The target, bacterial large ribosomal subunit protein bL25 (possibly a single domain of it): MAFKLEVEKRDKGVAPELRAAGNIPAVVYGPKQEPISLVINKIHFEKLLQEAGESSIVNLEGLDEEMEVLIQDVAFNAEKGGVEHVDFYAIERGKELTTNVALHFEGESPATKNGATVIKVLHELEVTCRPSDLPSEVIVDISKLIDENSVITVGDLEIGESVTVSEETEAVVATIAAAREEEPETVPESVPEVDASDSVAEAEASATEEESEG

The starting design, a 91-residue minibinder: SEEEEIDELKEKVFKEMREVQKELVKEIRELGGEGNPEEIEEIIDEIIEMHMEYLEFLSKQEDKEEIAEILDDFRETMEEMVVKIFKRLRS

Backbone model:
Amino acid sequence: MAFKLEVEKRDKGVAPELRAAGNIPAVVYGPKQEPISLVINKIHFEKLLQEAGESSIVNLEGLDEEMEVLIQDVAFNAEKGGVEHVDFYAIERGKELTTNVALHFEGESPATKNGATVIKVLHELEVTCRPSDLPSEVIVDISKLIDENSVITVGDLEIGESVTVSEETEAVVATIAAAREEEPETVPESVPEVDASDSVAEAEASATEEESEG
Amino acid sequence: SEEEEIDELKEKVFKEMREVQKELVKEIRELGGEGNPEEIEEIIDEIIEMHMEYLEFLSKQEDKEEIAEILDDFRETMEEMVVKIFKRLRS
Repeated sequence: MAFKLEVEKRDKGVAPELRAAGNIPAVVYGPKQEPISLVINKIHFEKLLQEAGESSIVNLEGLDEEMEVLIQDVAFNAEKGGVEHVDFYAIERGKELTTNVALHFEGESPATKNGATVIKVLHELEVTCRPSDLPSEVIVDISKLIDENSVITVGDLEIGESVTVSEETEAVVATIAAAREEEPETVPESVPEVDASDSVAEAEASATEEESEG
Repeated sequence: SEEEEIDELKEKVFKEMREVQKELVKEIRELGGEGNPEEIEEIIDEIIEMHMEYLEFLSKQEDKEEIAEILDDFRETMEEMVVKIFKRLRS
């Protein structure tokens, strides 16, 4: 699925007004792409980011010609929340690129029926491929984790022969943790939630150390 | 090829410039934690604009030595901006 994003060129020095209007300043650059200052709609971009992730190819519309890009960097403002600035990297067809692709875990592990927990060791892979071969995500089928001895490695993933992975084939992607919470913890229900805010300083240091019960 | 080597060098310089810029913005936000939010955002926008100027310089270069010099110039410029910004925030 090709992702599209409408953009406009912008003048320098107007970022505060853009943000006040619900827009985000952005830039596109690359080895053969003269940088272009852009403006994008904040809501549209944030929705696109949720669907596509940071590893998908996006078609920028609104310039003289459509431009294929990767989302190179997304700057967030922790105090105000939300996206503050976006860097796009212009793609050259026919050349390989290296980027991170998100791992999407699907299915249900039979081991969880016995109280075991799936541990997701990797959440993304660094891949090298041509832009046309770039997957937006890599599906990890956790239904293959059937018992506590089951492991999914990078070599087990269906990525395609045209995509090279930087991680070693034996690197662990997901595995099973043995069940440790068989006995219901009666304590959590008797602990007031208000206590969590009160104990933010002291209880976190000492009370969480009672984790040693495990 | 030499063209591929230049493209690879530019890509590396793009990443390094981005990292330098991100560290500076982080530092400015830490310095201005008590300051006027509008002034801090203006300073951050100035940093972003300077970064854009260096991206333009970089896009026009075809010589490995000049590309490496751009990164060094960028680092020096960002350091000078830190000093200037620190003076503005203290006054």

The site on the target centres on strand residues Val27, Tyr29, His85, Asp87 and Tyr89 and the loop from Gly30 to Pro35. Charged target residues, including Lys12, Arg19, Lys32, Asp73, Glu84 and Lys95, surround it. The binder meets this surface with its first and second helices. All structures and binding effects described here are predictions, not experimental results. Each variant changes one binder residue and is compared with the template, the best design up to that point.

The first variant has lysine in place of Ser59, a second-helix residue that only grazes the target's Gln33, Glu34 and Pro35. The result is a predicted loss. The variant cannot be placed on the target with confidence, so its contacts are unknown. Lysine could in principle pair with Glu34, but a long, mobile, charged chain may suit this loop poorly.

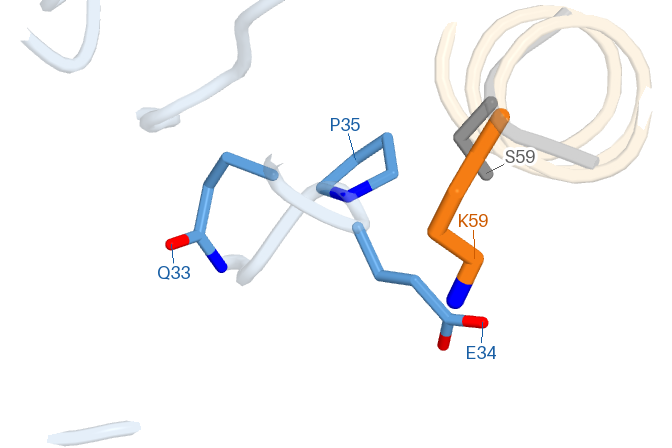
Lysine in place of Ser59, laid onto the template's pose near target Gln33, Glu34 and Pro35, with the old side chain gray, the new one orange and target residues blue. Each close-up shows one of several predicted models, with close polar atoms joined by dashes; the text follows the consensus of the predictions, so the two can differ.

On the first helix, glutamine goes in place of Lys10, which makes only light contact with target Pro31. This change brings a predicted loss, and the binding pose becomes uncertain. So slight a contact does not explain the result, though the lysine's charge may matter among the acidic residues of its own helix.

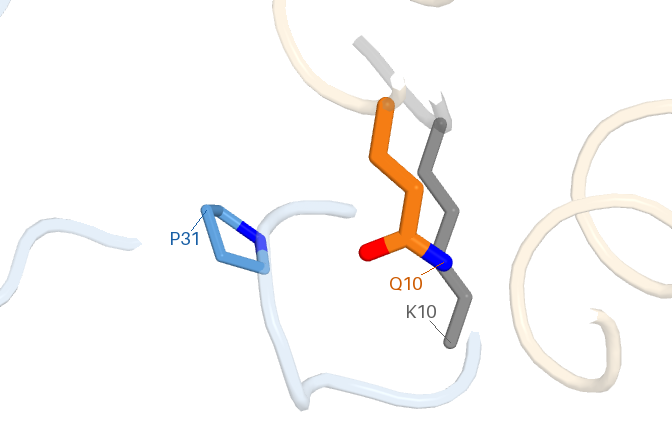
Glutamine in place of Lys10, with target Pro31.

Phe14, a turn further along, nestles among the target's Tyr29, Gly30, Pro31 and Tyr89. With tyrosine in its place, the outcome is a predicted loss. No reliable pose emerges. Tyrosine adds only a hydroxyl, which suggests that this largely nonpolar recess lacks either room or a hydrogen-bond partner for it.

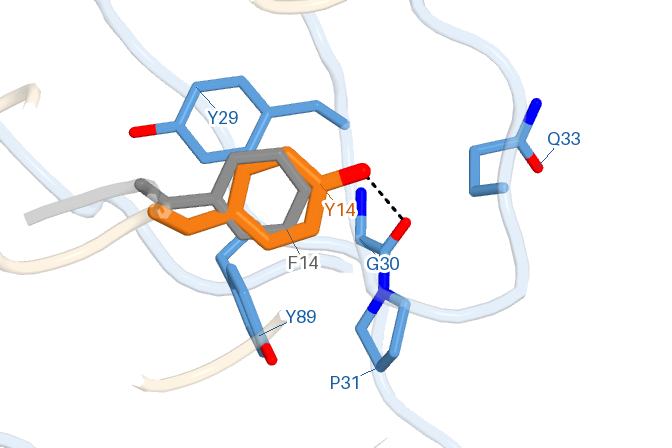
Tyrosine in place of Phe14, with target Tyr29, Gly30, Pro31, Gln33 and Tyr89.

Another variant puts histidine in place of Ser59, the residue at the fringe of target Gln33, Glu34 and Pro35. It gives a predicted gain and becomes the template. The histidine lies against the target loop from Lys32 to Pro35. Elsewhere, binder Glu41 gains a salt bridge to target Lys80, and binder Met52 leaves target Ser37. A flat, polar ring probably covers this exposed loop better than serine does, without lysine's flexibility and full charge.

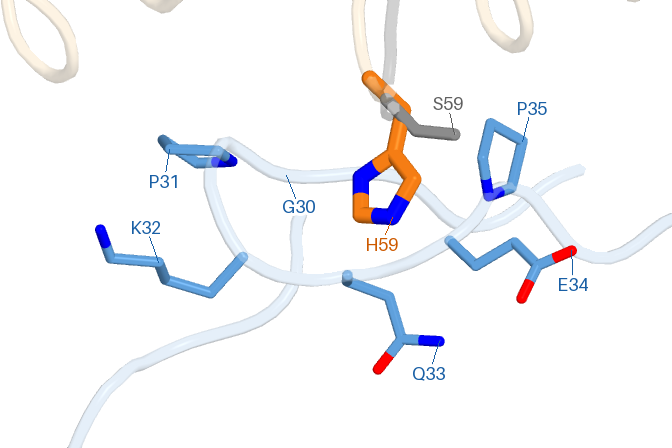
Histidine in place of Ser59, with the target loop from Gly30 to Pro35.

Leu55, on the second helix, rests on a hydrophobic patch formed by target Val27, Tyr29 and Pro35. Tryptophan in its place produces a large predicted loss. The complex has no dependable arrangement, and a likely cause is that the double ring is too bulky for the space between helix and patch.

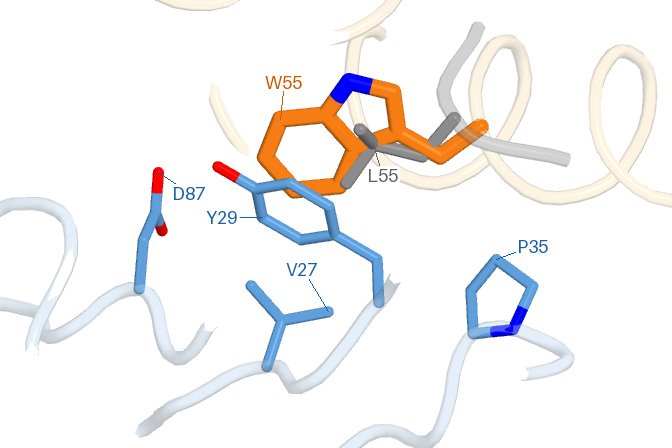
Tryptophan in place of Leu55, with target Val27, Tyr29, Pro35 and Asp87.

Lysine in place of Leu55 presents a charged side chain to the same three target residues. A large predicted loss follows, again with an unresolved pose. Burying an amino group against nonpolar surface means stripping away its water, and target Asp87 nearby apparently offers too little compensation.

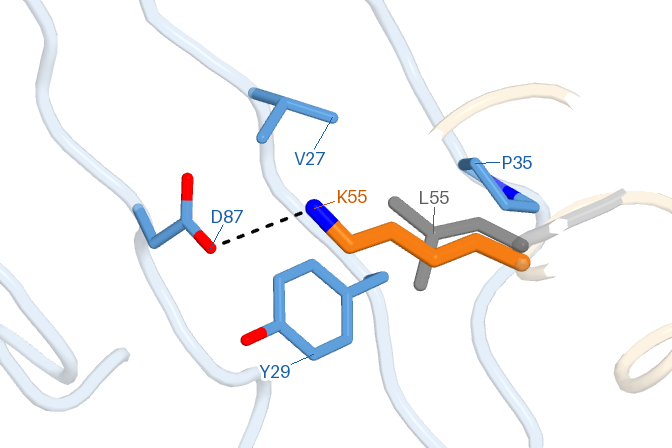
Lysine in place of Leu55, with target Val27, Tyr29, Pro35 and Asp87.

Back on the first helix, glutamine goes in place of Asp7. The aspartate touches target Pro31 and forms salt bridges with Lys32 and Lys95, while sitting near the like-charged Glu92. The predicted loss is large, and the binder's position on the target becomes doubtful. A neutral amide cannot make those salt bridges, which probably count for more than any repulsion from Glu92.

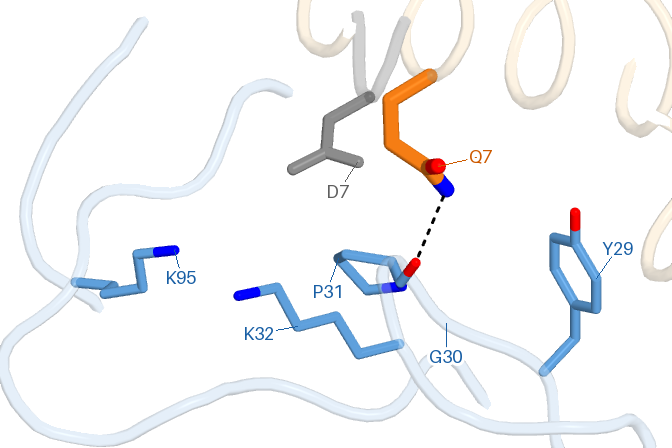
Glutamine in place of Asp7, with target Tyr29, Gly30, Pro31, Lys32 and Lys95.

Isoleucine in place of Leu55 alters the shape, but not the size, of the group touching target Val27, Tyr29 and Pro35. This is a predicted loss. Isoleucine keeps Tyr29 and Pro35 but misses Val27. Along the helix, binder Glu41, Glu49 and Met52 lose touch with target Arg19, Lys12 and Ile36, respectively. Branching next to the backbone may seat the helix less well on the patch.

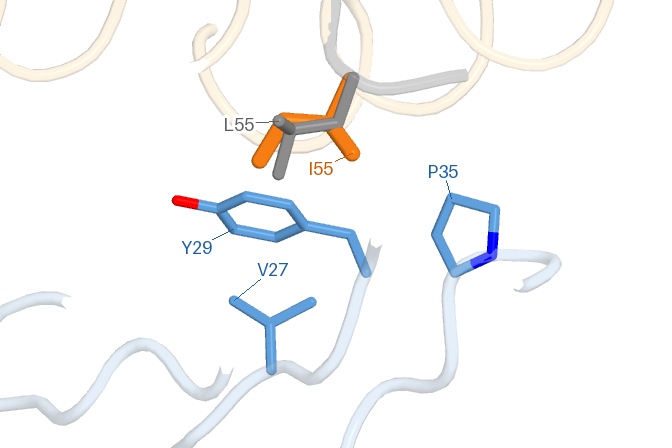
Isoleucine in place of Leu55, with target Val27, Tyr29 and Pro35.

Met52, one turn earlier, lies over target Val27, Pro35 and Ile36. Phenylalanine in its place yields a predicted gain, and the change joins His59 in the template. The ring retains those contacts and extends to target Lys12 and Ser37, although binder His59 draws away from target Lys32. A broad, rigid side chain seems to fill this part of the surface more completely than slender methionine.

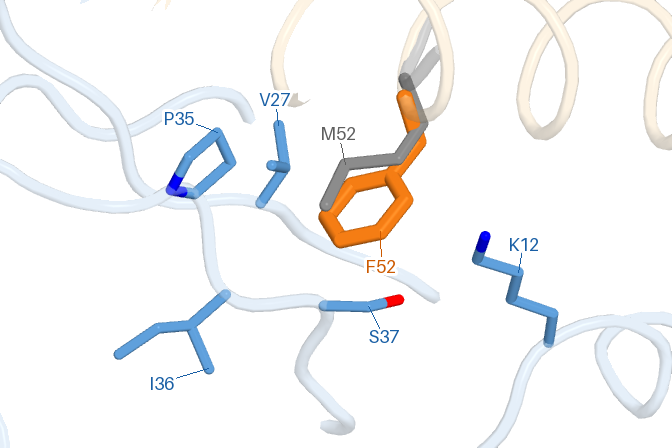
Phenylalanine in place of Met52, with target Lys12, Val27, Pro35, Ile36 and Ser37.

On this template, arginine goes in place of Leu55, which still contacts target Val27, Tyr29 and Pro35. The variant shows a large predicted loss and no trustworthy binding mode. As with lysine, a long charged group is probably a poor match for a confined hydrophobic spot.

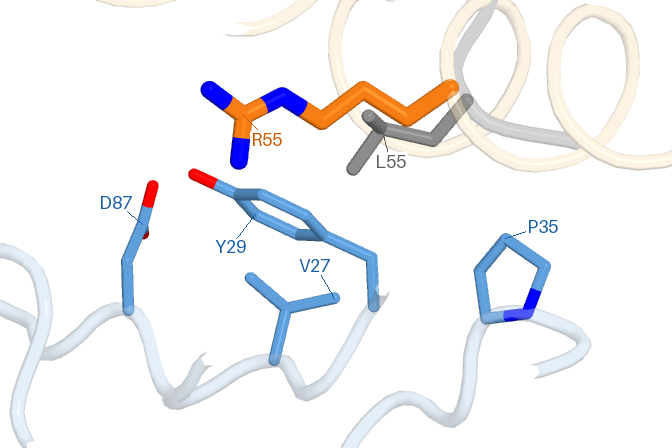
Arginine in place of Leu55, laid onto the template's pose, with target Val27, Tyr29, Pro35 and Asp87.

His59 now sits against target Gln33, Glu34 and Pro35. Putting isoleucine in its place leads to a large predicted loss. Isoleucine actually touches more of the loop, from Pro31 to Pro35, while binder Glu11 loses its hydrogen bond to target Tyr89. The contacts alone do not account for a loss this size. A branched, nonpolar group may simply suit the mostly polar loop less well than histidine.

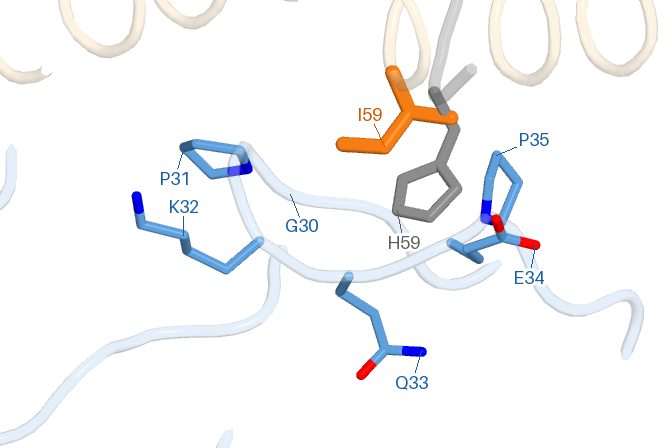
Isoleucine in place of His59, with the target loop from Gly30 to Pro35.

Serine in place of Phe52 removes the ring that spans target Lys12, Val27, Pro35, Ile36 and Ser37. The outcome is a predicted loss. Serine just brushes Val27 and Ser37, and binder His59 regains its contact with target Lys32. Together with the methionine comparison, this suggests that position 52 benefits from broad nonpolar coverage.

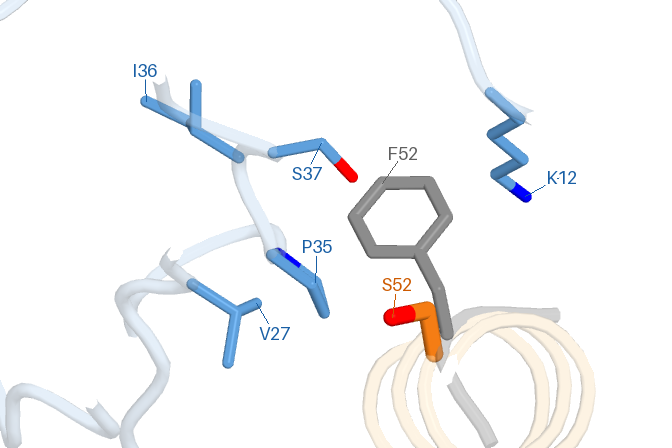
Serine in place of Phe52, with target Lys12, Val27, Pro35, Ile36 and Ser37.

Asp45, earlier in the second helix, touches target Ala15 and forms a salt bridge with Arg19. Tyrosine in its place gives a predicted loss. The ring lies against Ala15, Arg19 and Pro25 but cannot pair with the arginine's charge, and binder Arg18 also loses its salt bridge to target Asp87. The added surface contact appears not to repay the lost charge pairing.

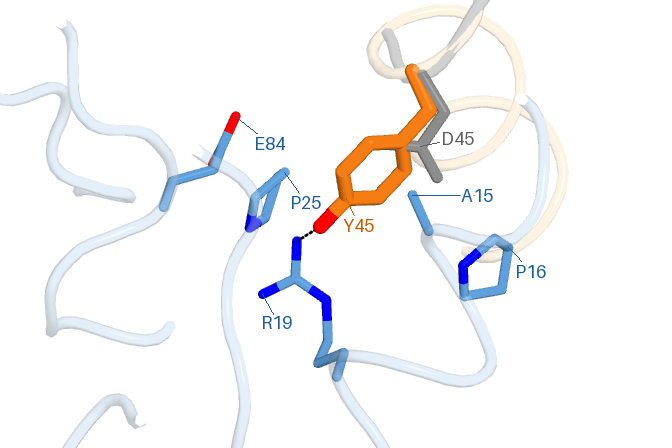
Tyrosine in place of Asp45, with target Ala15, Pro16, Arg19, Pro25 and Glu84.

Phenylalanine in place of Asp45 puts a wholly nonpolar ring at the position facing target Ala15 and Arg19. Here the predicted loss is large. The ring meets Ala15 and Pro25 but not Arg19. Binder Arg18 and Glu41 pick up target Gln72 and Asn77, respectively, while binder Phe14 comes away from target Gly30 and Pro31. Both aromatic variants suggest that Arg19 is better served by an acidic partner, and this one may also unsettle the first helix.

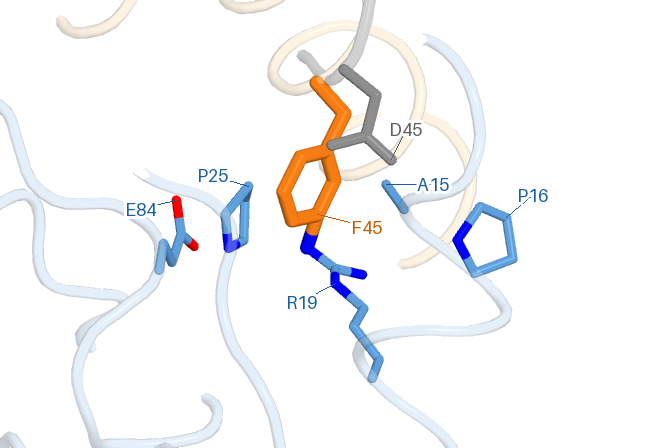
Phenylalanine in place of Asp45, with target Ala15, Pro16, Arg19, Pro25 and Glu84.

Ile48, between positions 45 and 52, contacts target His85. With tyrosine in its place there is a predicted gain, and the change is carried into the template. Tyrosine lies against both Glu84 and His85 and hydrogen-bonds to Glu84, so a ring with a polar tip probably suits this pair better than a short aliphatic group.

The surrounding contacts shift too. Binder Arg18 trades its salt bridges with target Asp73 and Asp87 for a hydrogen bond to Tyr29 and contact with Gln72. Binder Glu41 exchanges target Lys80 for a hydrogen bond to Asn77.

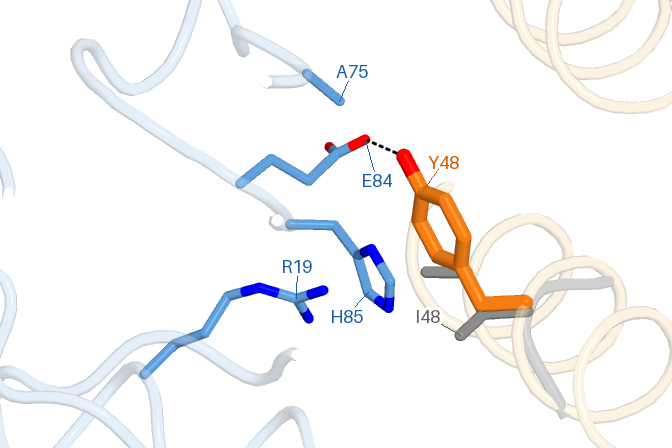
Tyrosine in place of Ile48, with the old binder laid onto the new pose beside target Arg19, Ala75, Glu84 and His85.

Glycine in place of Glu11 removes a first-helix side chain that touches target Pro31 and hydrogen-bonds to Tyr89. Predicted binding is about the same, and the template keeps its glutamate. Glycine retains only a faint contact with Tyr89. The hydrogen bond therefore seems to contribute little, perhaps because water can replace it.

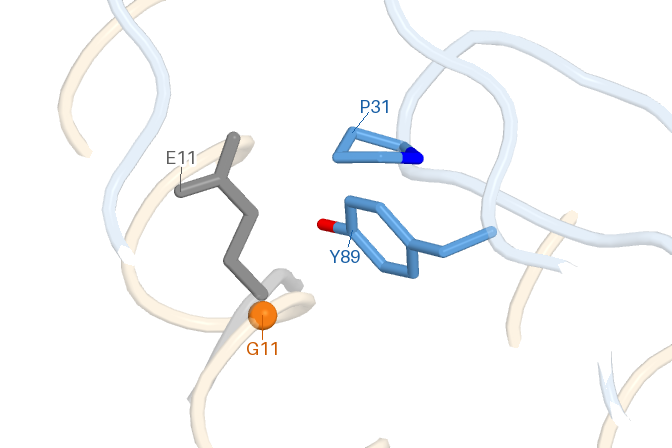
Glycine in place of Glu11, with target Pro31 and Tyr89.

Leu55 in the current template touches target Tyr29 and Pro35. Phenylalanine in its place results in a large predicted loss. The ring contacts the same residues, but the first helix shifts its contacts. Binder Phe14 loses target Tyr89, and binder Arg18 gives up its hydrogen bond to Tyr29 while returning to Asp73 and Asp87. Binder Lys10 settles against target Pro31. The extra bulk probably disturbs the fit around Tyr29, consistent with the tryptophan result.

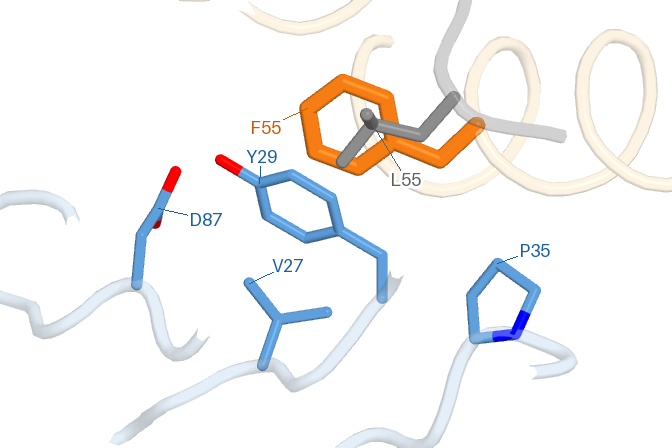
Phenylalanine in place of Leu55, with target Val27, Tyr29, Pro35 and Asp87.

Isoleucine goes in place of Val25, a first-helix residue in marginal contact with target Glu84. The prediction shows neither a clear gain nor a clear loss, so valine stays. Isoleucine makes no consistent contact with the target, which suggests that the position is too peripheral for an added carbon to matter.

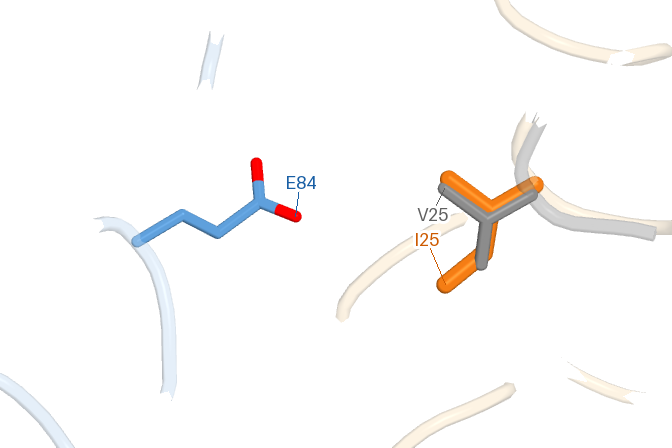
Isoleucine in place of Val25, with target Glu84.

The best design overall carries Tyr48, Phe52 and His59, all on the second helix. It shows a large predicted gain over the starting design, and its interface is modelled with confidence.

Its sequence: SEEEEIDELKEKVFKEMREVQKELVKEIRELGGEGNPEEIEEIIDEIYEMHFEYLEFLHKQEDKEEIAEILDDFRETMEEMVVKIFKRLRS

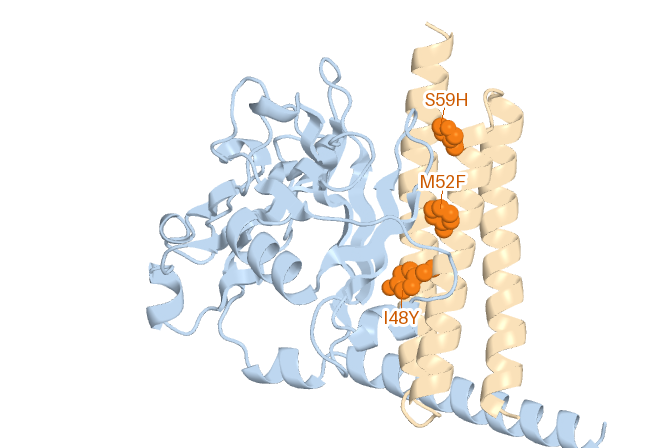
The final complex, with the target pale blue, the binder pale orange and the side chains that differ from the starting design as orange spheres.

For this target, the predictions favor a closely fitted hydrophobic centre. Binder Phe14 occupies the recess formed by target Tyr29, Gly30, Pro31 and Tyr89, and Leu55 rests on Tyr29 and Pro35. Beside them, binder position 52 does best with a broad nonpolar ring over target Val27 and Pro35 to Ser37. Toward the edges, polar rings are favored: tyrosine at 48 for target Glu84 and His85, and histidine at 59 for the Gln33 to Pro35 loop. Acidic side chains are favored at binder position 7, facing target Lys32 and Lys95, and at 45, facing Arg19. Lysine is preferred to glutamine at 10, while positions 11 and 25 tolerate the changes tried.

The predictions argue against a hydroxyl on Phe14, and against aromatic bulk, positive charge or branching near the backbone at 55. They also disfavor a small side chain at 52, lysine or isoleucine at 59, and giving up the acids at 7 and 45, even where a replacement touches more of the target.